# Changing a nanobody against an antibiotic biosynthesis monooxygenase

The target is an antibiotic biosynthesis monooxygenase from Streptomycetaceae. Its site is a helical surface mixing charged and nonpolar side chains.

Target sequence: MIRTALDMHVREGCTDAFERTWRDAAEVASRYPGSIGQTMLRGAGDPLRYTITADWETAEHLARYQRSEDRQALSAALDQLRDSATKTLFEVVAHIASPAPSETSPTEKGTAPR

Starting nanobody: EVQLVESGGGLVQPGGSLTLSCAASGFTVSSVLLAWYRQAPGKKRELVAFINRSGISVYMDSVKGRFTISRDNAKNSVYLQMNSLRAEDTAVYYCAALDVSTAKRSWGQGTLVTVSS

Modelled complex:
């Protein structure tokens, strides 16, 4: 699983337009083969700092999307609303989810067999 | 059913202006991403202009400052205002809609623009 992280500074007064434009881009991306999901994060101490993460099954799936006209047009629209962007690529090597509450029967919680 | 119908093409002299219109039915233009493409004889179809649901527009470099894409929700239509037309702008122009929920693109049938002295 490949994860991209895009860190950026959104222009003052543009955050509403940026978030709506990103939702369009993310929804289109979610229909491409190998898309797992995307998340938009806003800086807790800086409301103009955003991080967008995207998870893809393989690097080839990501590359096919990155070459698309859809991605190019939507990314260009986002660029009009932000001052900077820094992209980092990761391979996801581990993920540990917390156990679901009330998962247990006859036990109360935890990793009991289901 | 989704339909897009272009109009407003024709013959125009270099330096002239033309407005292309695209009437939509079966969906609202505010709910999709809208674009104009063009295809000159012997060339591949290329993106000319794009407008998202928030009104942000993107243009190919050769048309920046001359062309303007716009949307009219009341008329359920999208427009391409073309100014300072040049011979190299001669092409069939296509309206396109991209549904963000399906990533499916719908096409109009095209309207011919000829720029000739």
């Amino acid at each position: 699983m490949i994860r991209t992280a895009l860190d950026m500074h959104v222009r003052e007064g543009c955050t509403d337009a940026f978030e709506r434009t990103w939702r369009d881009a993310a929804e289109v991306a979610s229909r491409y083969p190998g898309s797992i999901g995307q998340t938009m994060l806003r800086g807790a101490g800086d409301p103009l700092r955003y991080t967008i993460t995207a998870d893809w099954e393989t690097a080839e799936h990501l590359a096919r999307y990155q070459r698309s006209e859809d991605r190019q047009a939507l990314s260009a629209a986002l660029d009009q609303l932000r001052d900077s962007a820094t992209k980092t690529l990761f391979e996801v090597v581990a993920h540990i989810a917390s156990p679901a509450p009330s998962e247990t029967s006859p036990t109360e919680k935890g990793t009991a067999p289901r | 059913e989704v339909q897009l119908v272009e109009s407003g093409g024709g013959l125009v002299q270099p330096g002239g202006s033309l407005t292309l219109s695209c009437a939509a039915s079966g969906f609202t233009v505010s709910s999709v991403l809208l674009a104009w493409y063009r295809q000159a004889p012997g060339k591949k179809r290329e993106l000319v202009a794009f407008i998202n649901r928030s009104g942000i527009s993107v243009y190919m470099d050769s048309v920046k400052g001359r062309f303007t894409i716009s949307r009219d929700n009341a008329k359920n239509s999208v427009y391409l205002q073309m100014n300072s037309l040049r011979a190299e702008d001669t092409a069939v122009y296509y309206c396109a809609a991209l549904d963000v929920s399906t990533a499916k693109r719908s096409w109009g049938q095209g309207t011919l623009v000829t720029v000739s002295s």

All structures and binding effects described here are computed rather than measured. Numbering is sequential along each chain. Each round changes the incumbent, the best binder so far.

## Round 1: S101W/R105K

Q: Does S101W/R105K gain or lose predicted affinity relative to the starting design?

A: It loses heavily. In the binder's CDR3, S101 originally makes a backbone hydrogen bond to target R31, and R105 a salt bridge with target D70. The variant cannot be placed reliably, so neither change can be singled out.

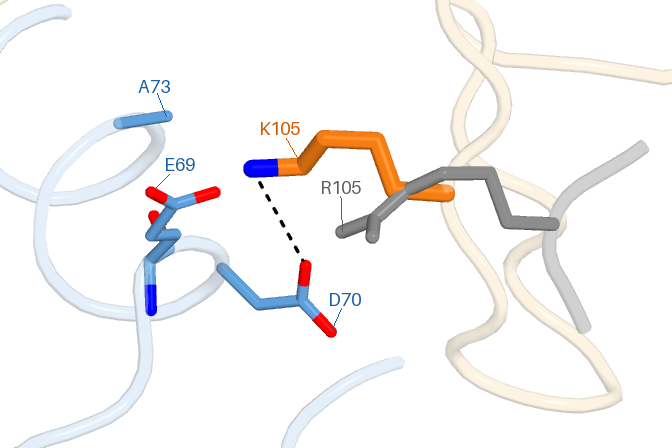
R105K near target E69, D70 and A73, with the old side chain gray, the new one orange and target residues blue. Each close-up shows one of several predicted models, with close polar atoms joined by dashes; the text goes by what most predictions agree on, which may be fewer bonds.

## Round 2: I56L

Q: Does I56L raise predicted binding?

A: No, it lowers it. In CDR2, I56 rests against target A77, Q80 and L81, whereas leucine meets A17. Neighbouring binder S57 also loses its hydrogen bond to Q80. Branching close to the backbone may fit this patch better.

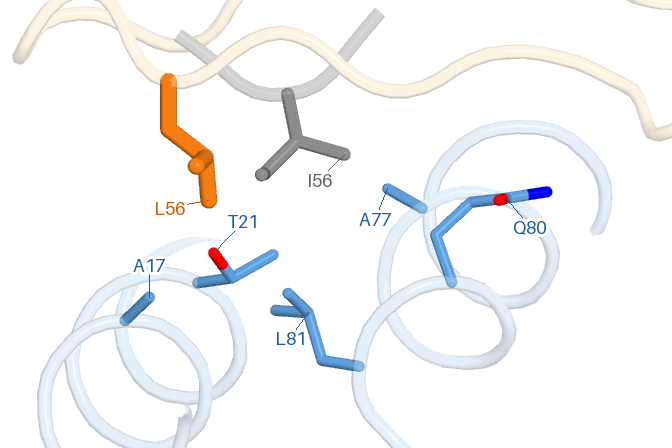
I56L with target A17, A77, Q80 and L81.

## Round 3: D99R/R105K

Q: Does D99R/R105K favour or disfavour modelled binding?

A: It favours binding and becomes the incumbent. Binder K105 pairs with both target E69 and D70, where arginine reached only D70. Position 99 has no lasting contact before or after. The extra salt bridge plausibly helps, although neither change is tested alone.

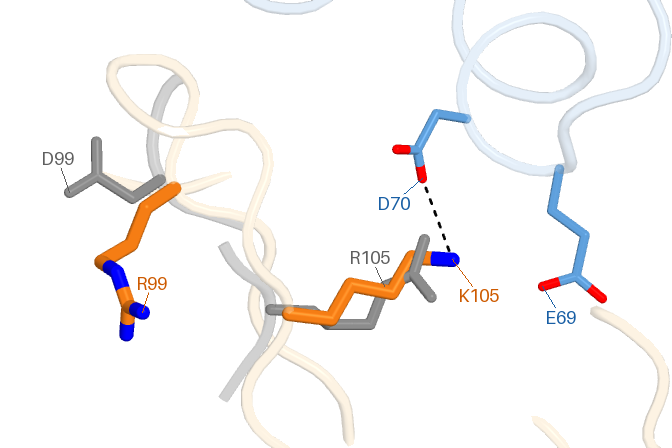
D99R/R105K with target E69 and D70.

## Round 4: L33G/S54V

Q: What does L33G/S54V do to predicted binding?

A: Binding becomes much weaker. The incumbent's L33, in CDR1, lies against target D24 and L74, while its S54 grazes R20 and T21. No dependable complex emerges, perhaps because glycine removes the leucine's packing.

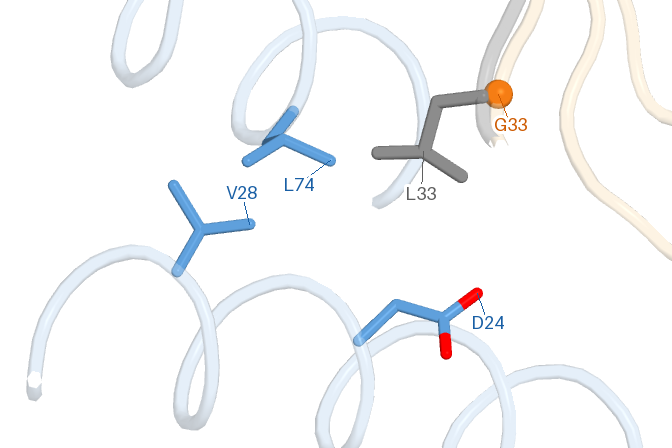
L33G, overlaid on the incumbent's pose, with target D24, V28 and L74.

## Round 5: T102E

Q: Could you tell me whether T102E gains or loses predicted affinity?

A: It loses a great deal. Binder T102 only brushes target R31. Glutamate might seem a natural partner for arginine, but the variant has no reliable placement, and the contacts do not explain why.

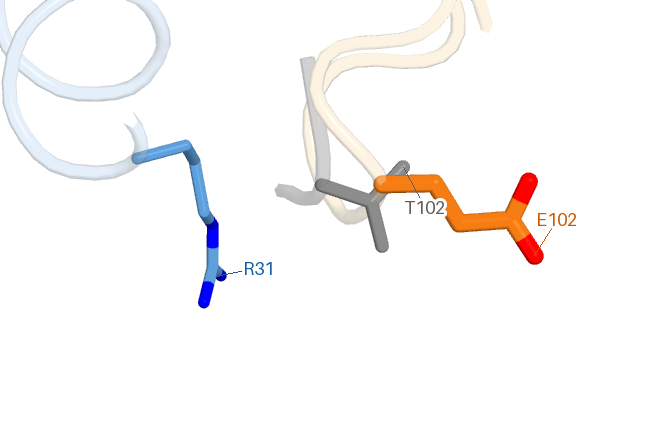
T102E beside target R31.

## Round 6: L33S/S54D/V58L

Q: Is L33S/S54D/V58L expected to raise binding?

A: No, predicted binding falls sharply, leaving the pose uncertain. Two of the binder's packing residues change: L33, against target D24 and L74, and V58, against A76 and A77. Their effects cannot be separated from that of the new charge at 54.

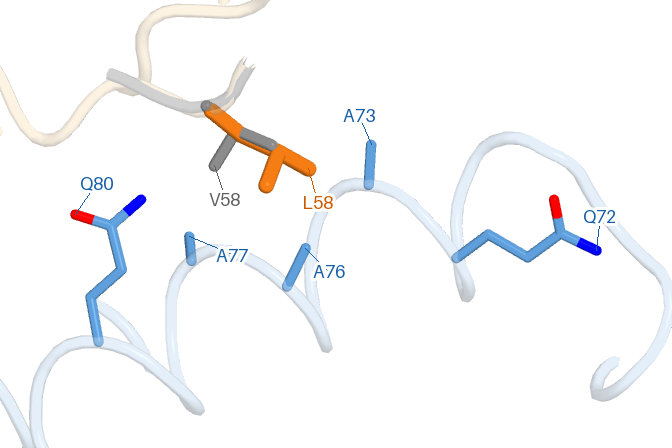
V58L, overlaid on the incumbent's pose, with target A73, A76, A77 and Q80.

## Round 7: S54Q/L98H/T102H

Q: Is modelled binding favoured or disfavoured by S54Q/L98H/T102H?

A: It is strongly disfavoured, with no trustworthy pose. Binder L98 sits against target V28 and D70, while S54 and T102 make only glancing contact. Polar histidine may replace leucine poorly, but any of the three could contribute.

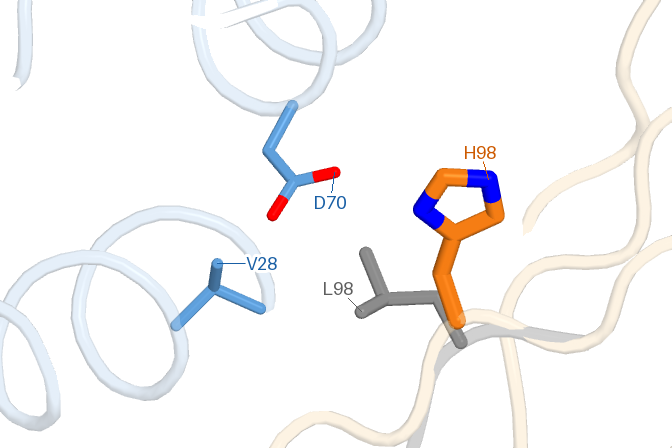
L98H, overlaid on the incumbent's pose, with target V28 and D70.

## Round 8: S54V

Q: What consequence does S54V have for predicted binding?

A: Binding becomes much stronger, and the change is kept. Serine hardly reaches target R20 and T21, whereas valine packs against R20, probably using the arginine's nonpolar stem. This also implicates L33G in round 4's loss.

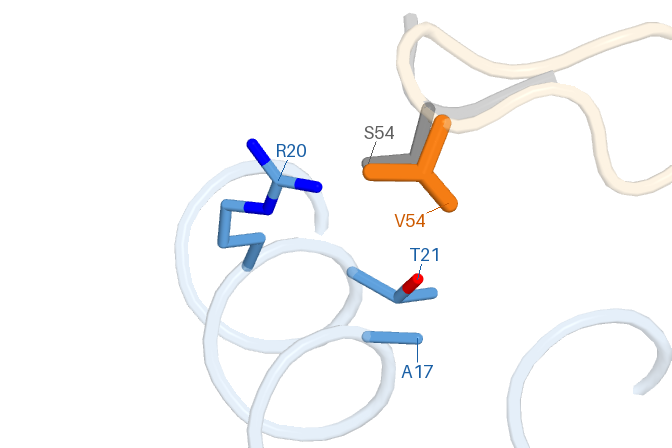
S54V with target A17, R20 and T21.

## Round 9: S57D

Q: Does S57D gain or lose computed affinity?

A: Neither, so the incumbent stays. Both residues make a backbone hydrogen bond to target Q80, which apparently tolerates the added charge.

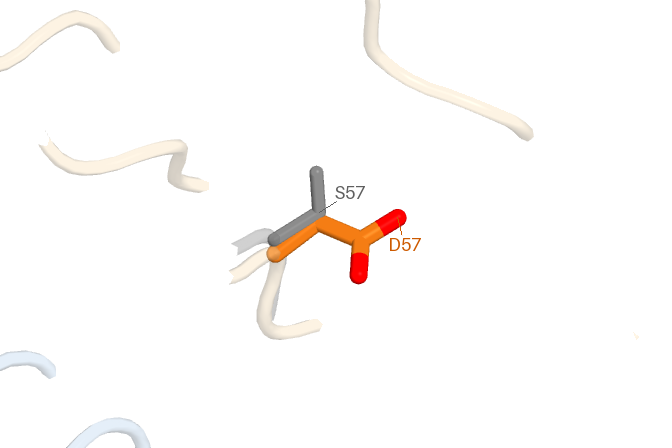
S57D, with no target residue near enough to draw.

## Round 10: V32E/V54S/S57T

Q: Does V32E/V54S/S57T raise predicted binding?

A: No, it lowers it greatly, despite some new contacts elsewhere. Binder position 32 still lacks a steady partner, and T57 retains the bond to target Q80. Position 54 trades packing on target R20 for a hydrogen bond. Reversing round 8 is a likely cause, though not isolated here.

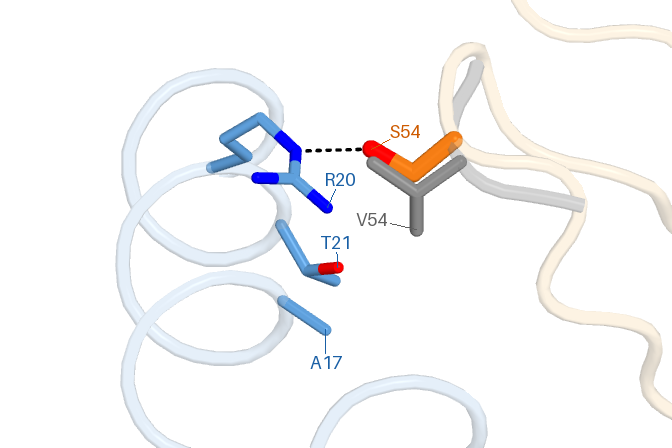
V54S with target A17, R20 and T21.

## Round 11: V32L/I56V/S57L

Q: Does V32L/I56V/S57L favour or disfavour modelled binding?

A: It favours binding, and all three changes carry forward. Binder V56, branched like isoleucine, keeps target A77, Q80 and L81. L57 gives up the bond to Q80, and L32 makes no steady contact.

Elsewhere, the binder's framework R45 gains a salt bridge with target E69, its L47 meets A73, and its F50 exchanges L74 for A77. This broader contact may explain the gain, but no single change can be credited.

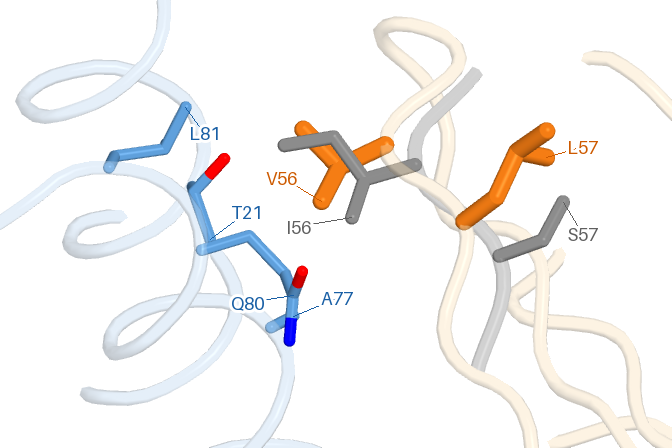
I56V/S57L with target T21, A77, Q80 and L81.

## Round 12: L57F/A103V

Q: How does L57F/A103V affect predicted binding?

A: Binding becomes much weaker. Binder position 57 still skims target Q80, and 103 still lies against V28 and R31. Crowding at 103 is possible, but the unchanged contacts offer no explanation.

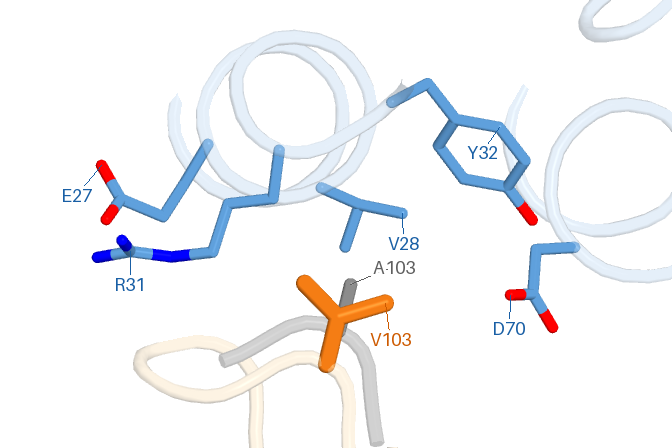
A103V with target V28, R31 and Y32.

## Round 13: V100M/T102Q

Q: Could you say whether V100M/T102Q gains or loses predicted affinity?

A: It loses heavily, and no credible pose results. The incumbent's V100 nestles against target D24 and E27, with its T102 just reaching R31. Methionine may be too long, although replacing T102 alone is also costly in round 5.

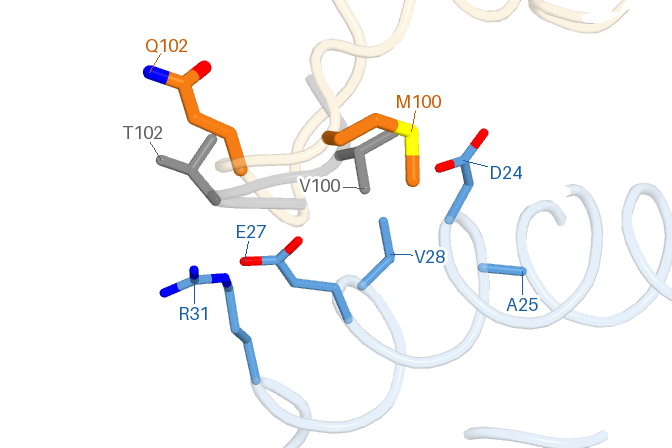
V100M/T102Q with target D24, E27, V28 and R31.

## Round 14: F50L/R53K/L98F

Q: Does F50L/R53K/L98F raise computed binding?

A: No, it lowers it steeply. Binder L50 keeps target A73 but loses A77, and binder L47 leaves A73. K53 preserves the salt bridge with target D24, and F98 still meets V28 and D70. Thinner packing over the alanines may contribute.

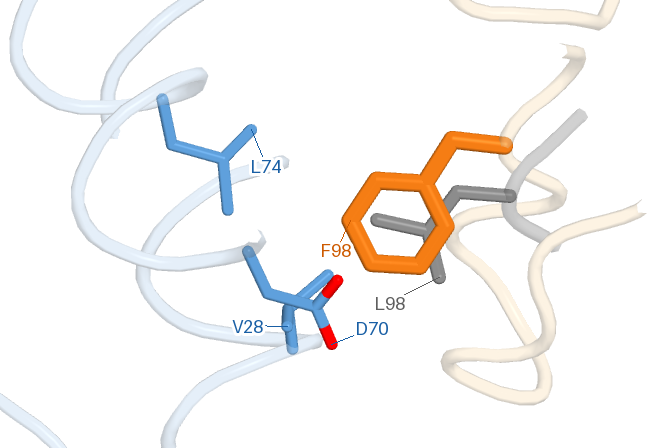
L98F with target V28, D70 and L74.

## Round 15: N52Y

Q: Does N52Y favour or disfavour predicted binding?

A: It strongly disfavours binding. Binder N52 hydrogen-bonds to target T21. Tyrosine instead presses against T21, A73 and A77 and bonds to the L74 backbone. The pose shifts, and binder R45, L47 and F50 lose contacts, suggesting that the ring displaces the surrounding interface.

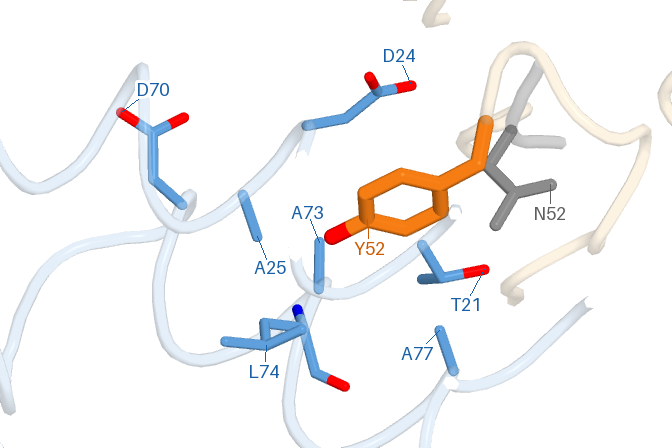
N52Y with target T21, A73, L74 and A77.

## Round 16: A103M

Q: What consequence does A103M have for modelled binding?

A: Binding becomes much weaker. Methionine adds target Y32 to alanine's partners, V28 and R31, but binder L98 loses target V28 and D70. Extra bulk here seems to cost a neighbour its packing.

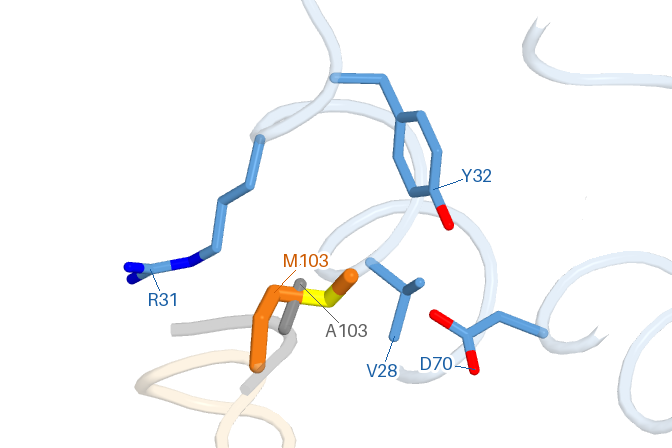
A103M with target V28, R31, Y32 and D70.

## Round 17: S101D

Q: Does S101D gain or lose predicted affinity?

A: Neither, and it is not kept. The backbone hydrogen bond to target R31 persists, and aspartate adds no salt bridge.

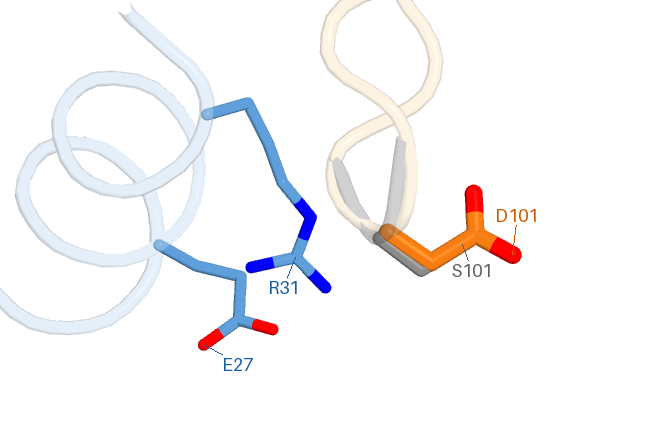
S101D with target E27 and R31.

## Round 18: R53H/V100R/A103L

Q: Does R53H/V100R/A103L raise predicted binding?

A: No, it lowers it drastically, leaving no reliable pose. The changes replace the binder's salt-bridge partner for target D24 and enlarge two residues facing D24, E27, V28 and R31. Lost charge pairing and crowding are both plausible causes.

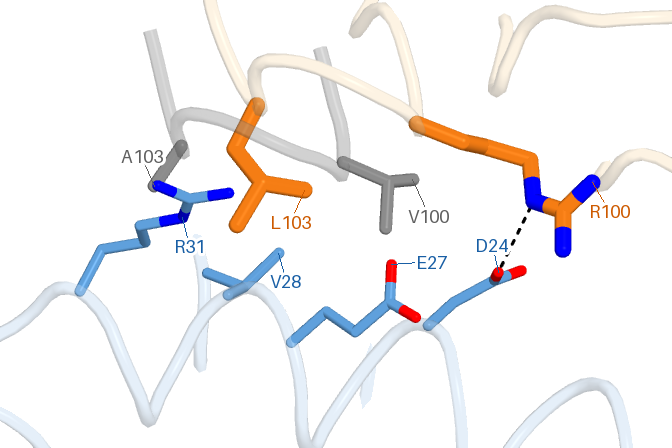
V100R/A103L with target D24, E27, V28 and R31.

## The resulting design

The best design comes from round 11 and carries V32L/S54V/I56V/S57L/D99R/R105K. Its interface is confidently modelled, and its predicted binding is far better than the starting nanobody's.

Final sequence: EVQLVESGGGLVQPGGSLTLSCAASGFTVSSLLLAWYRQAPGKKRELVAFINRVGVLVYMDSVKGRFTISRDNAKNSVYLQMNSLRAEDTAVYYCAALRVSTAKKSWGQGTLVTVSS

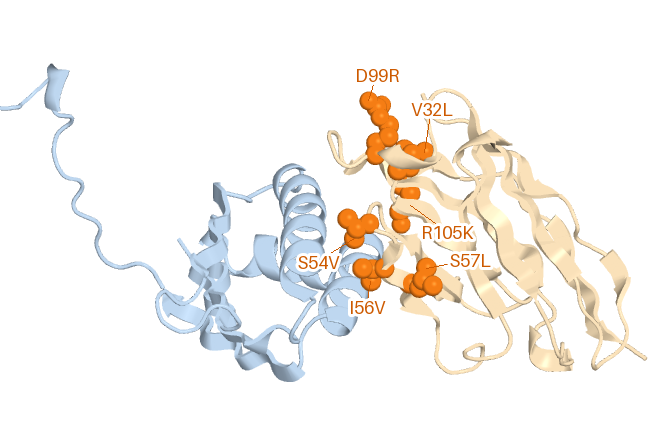
The final complex, with the target pale blue, the binder pale orange and side chains that differ from the start as orange spheres.

## What this target wants

In CDR2, the predictions favour compact nonpolar side chains: V54 against target R20, the clearest single gain, and V56 and V58 over the patch formed by A76, A77, Q80 and L81. They also favour retaining binder F50 over target A73 and A77, N52 bonded to T21, and R53 paired with D24.

In CDR3, the preferred design has L98, V100 and a small A103 along the target helix spanning D24 to R31. Binder K105 supplies positive charge for target E69 and D70, joined by framework R45 at E69.

The predictions argue against glycine at binder position 33, leucine at 56, glutamate at 102, and added bulk at 52 or 103, where new contacts can cost existing ones. Aspartate at 57 or 101 brings no predicted benefit.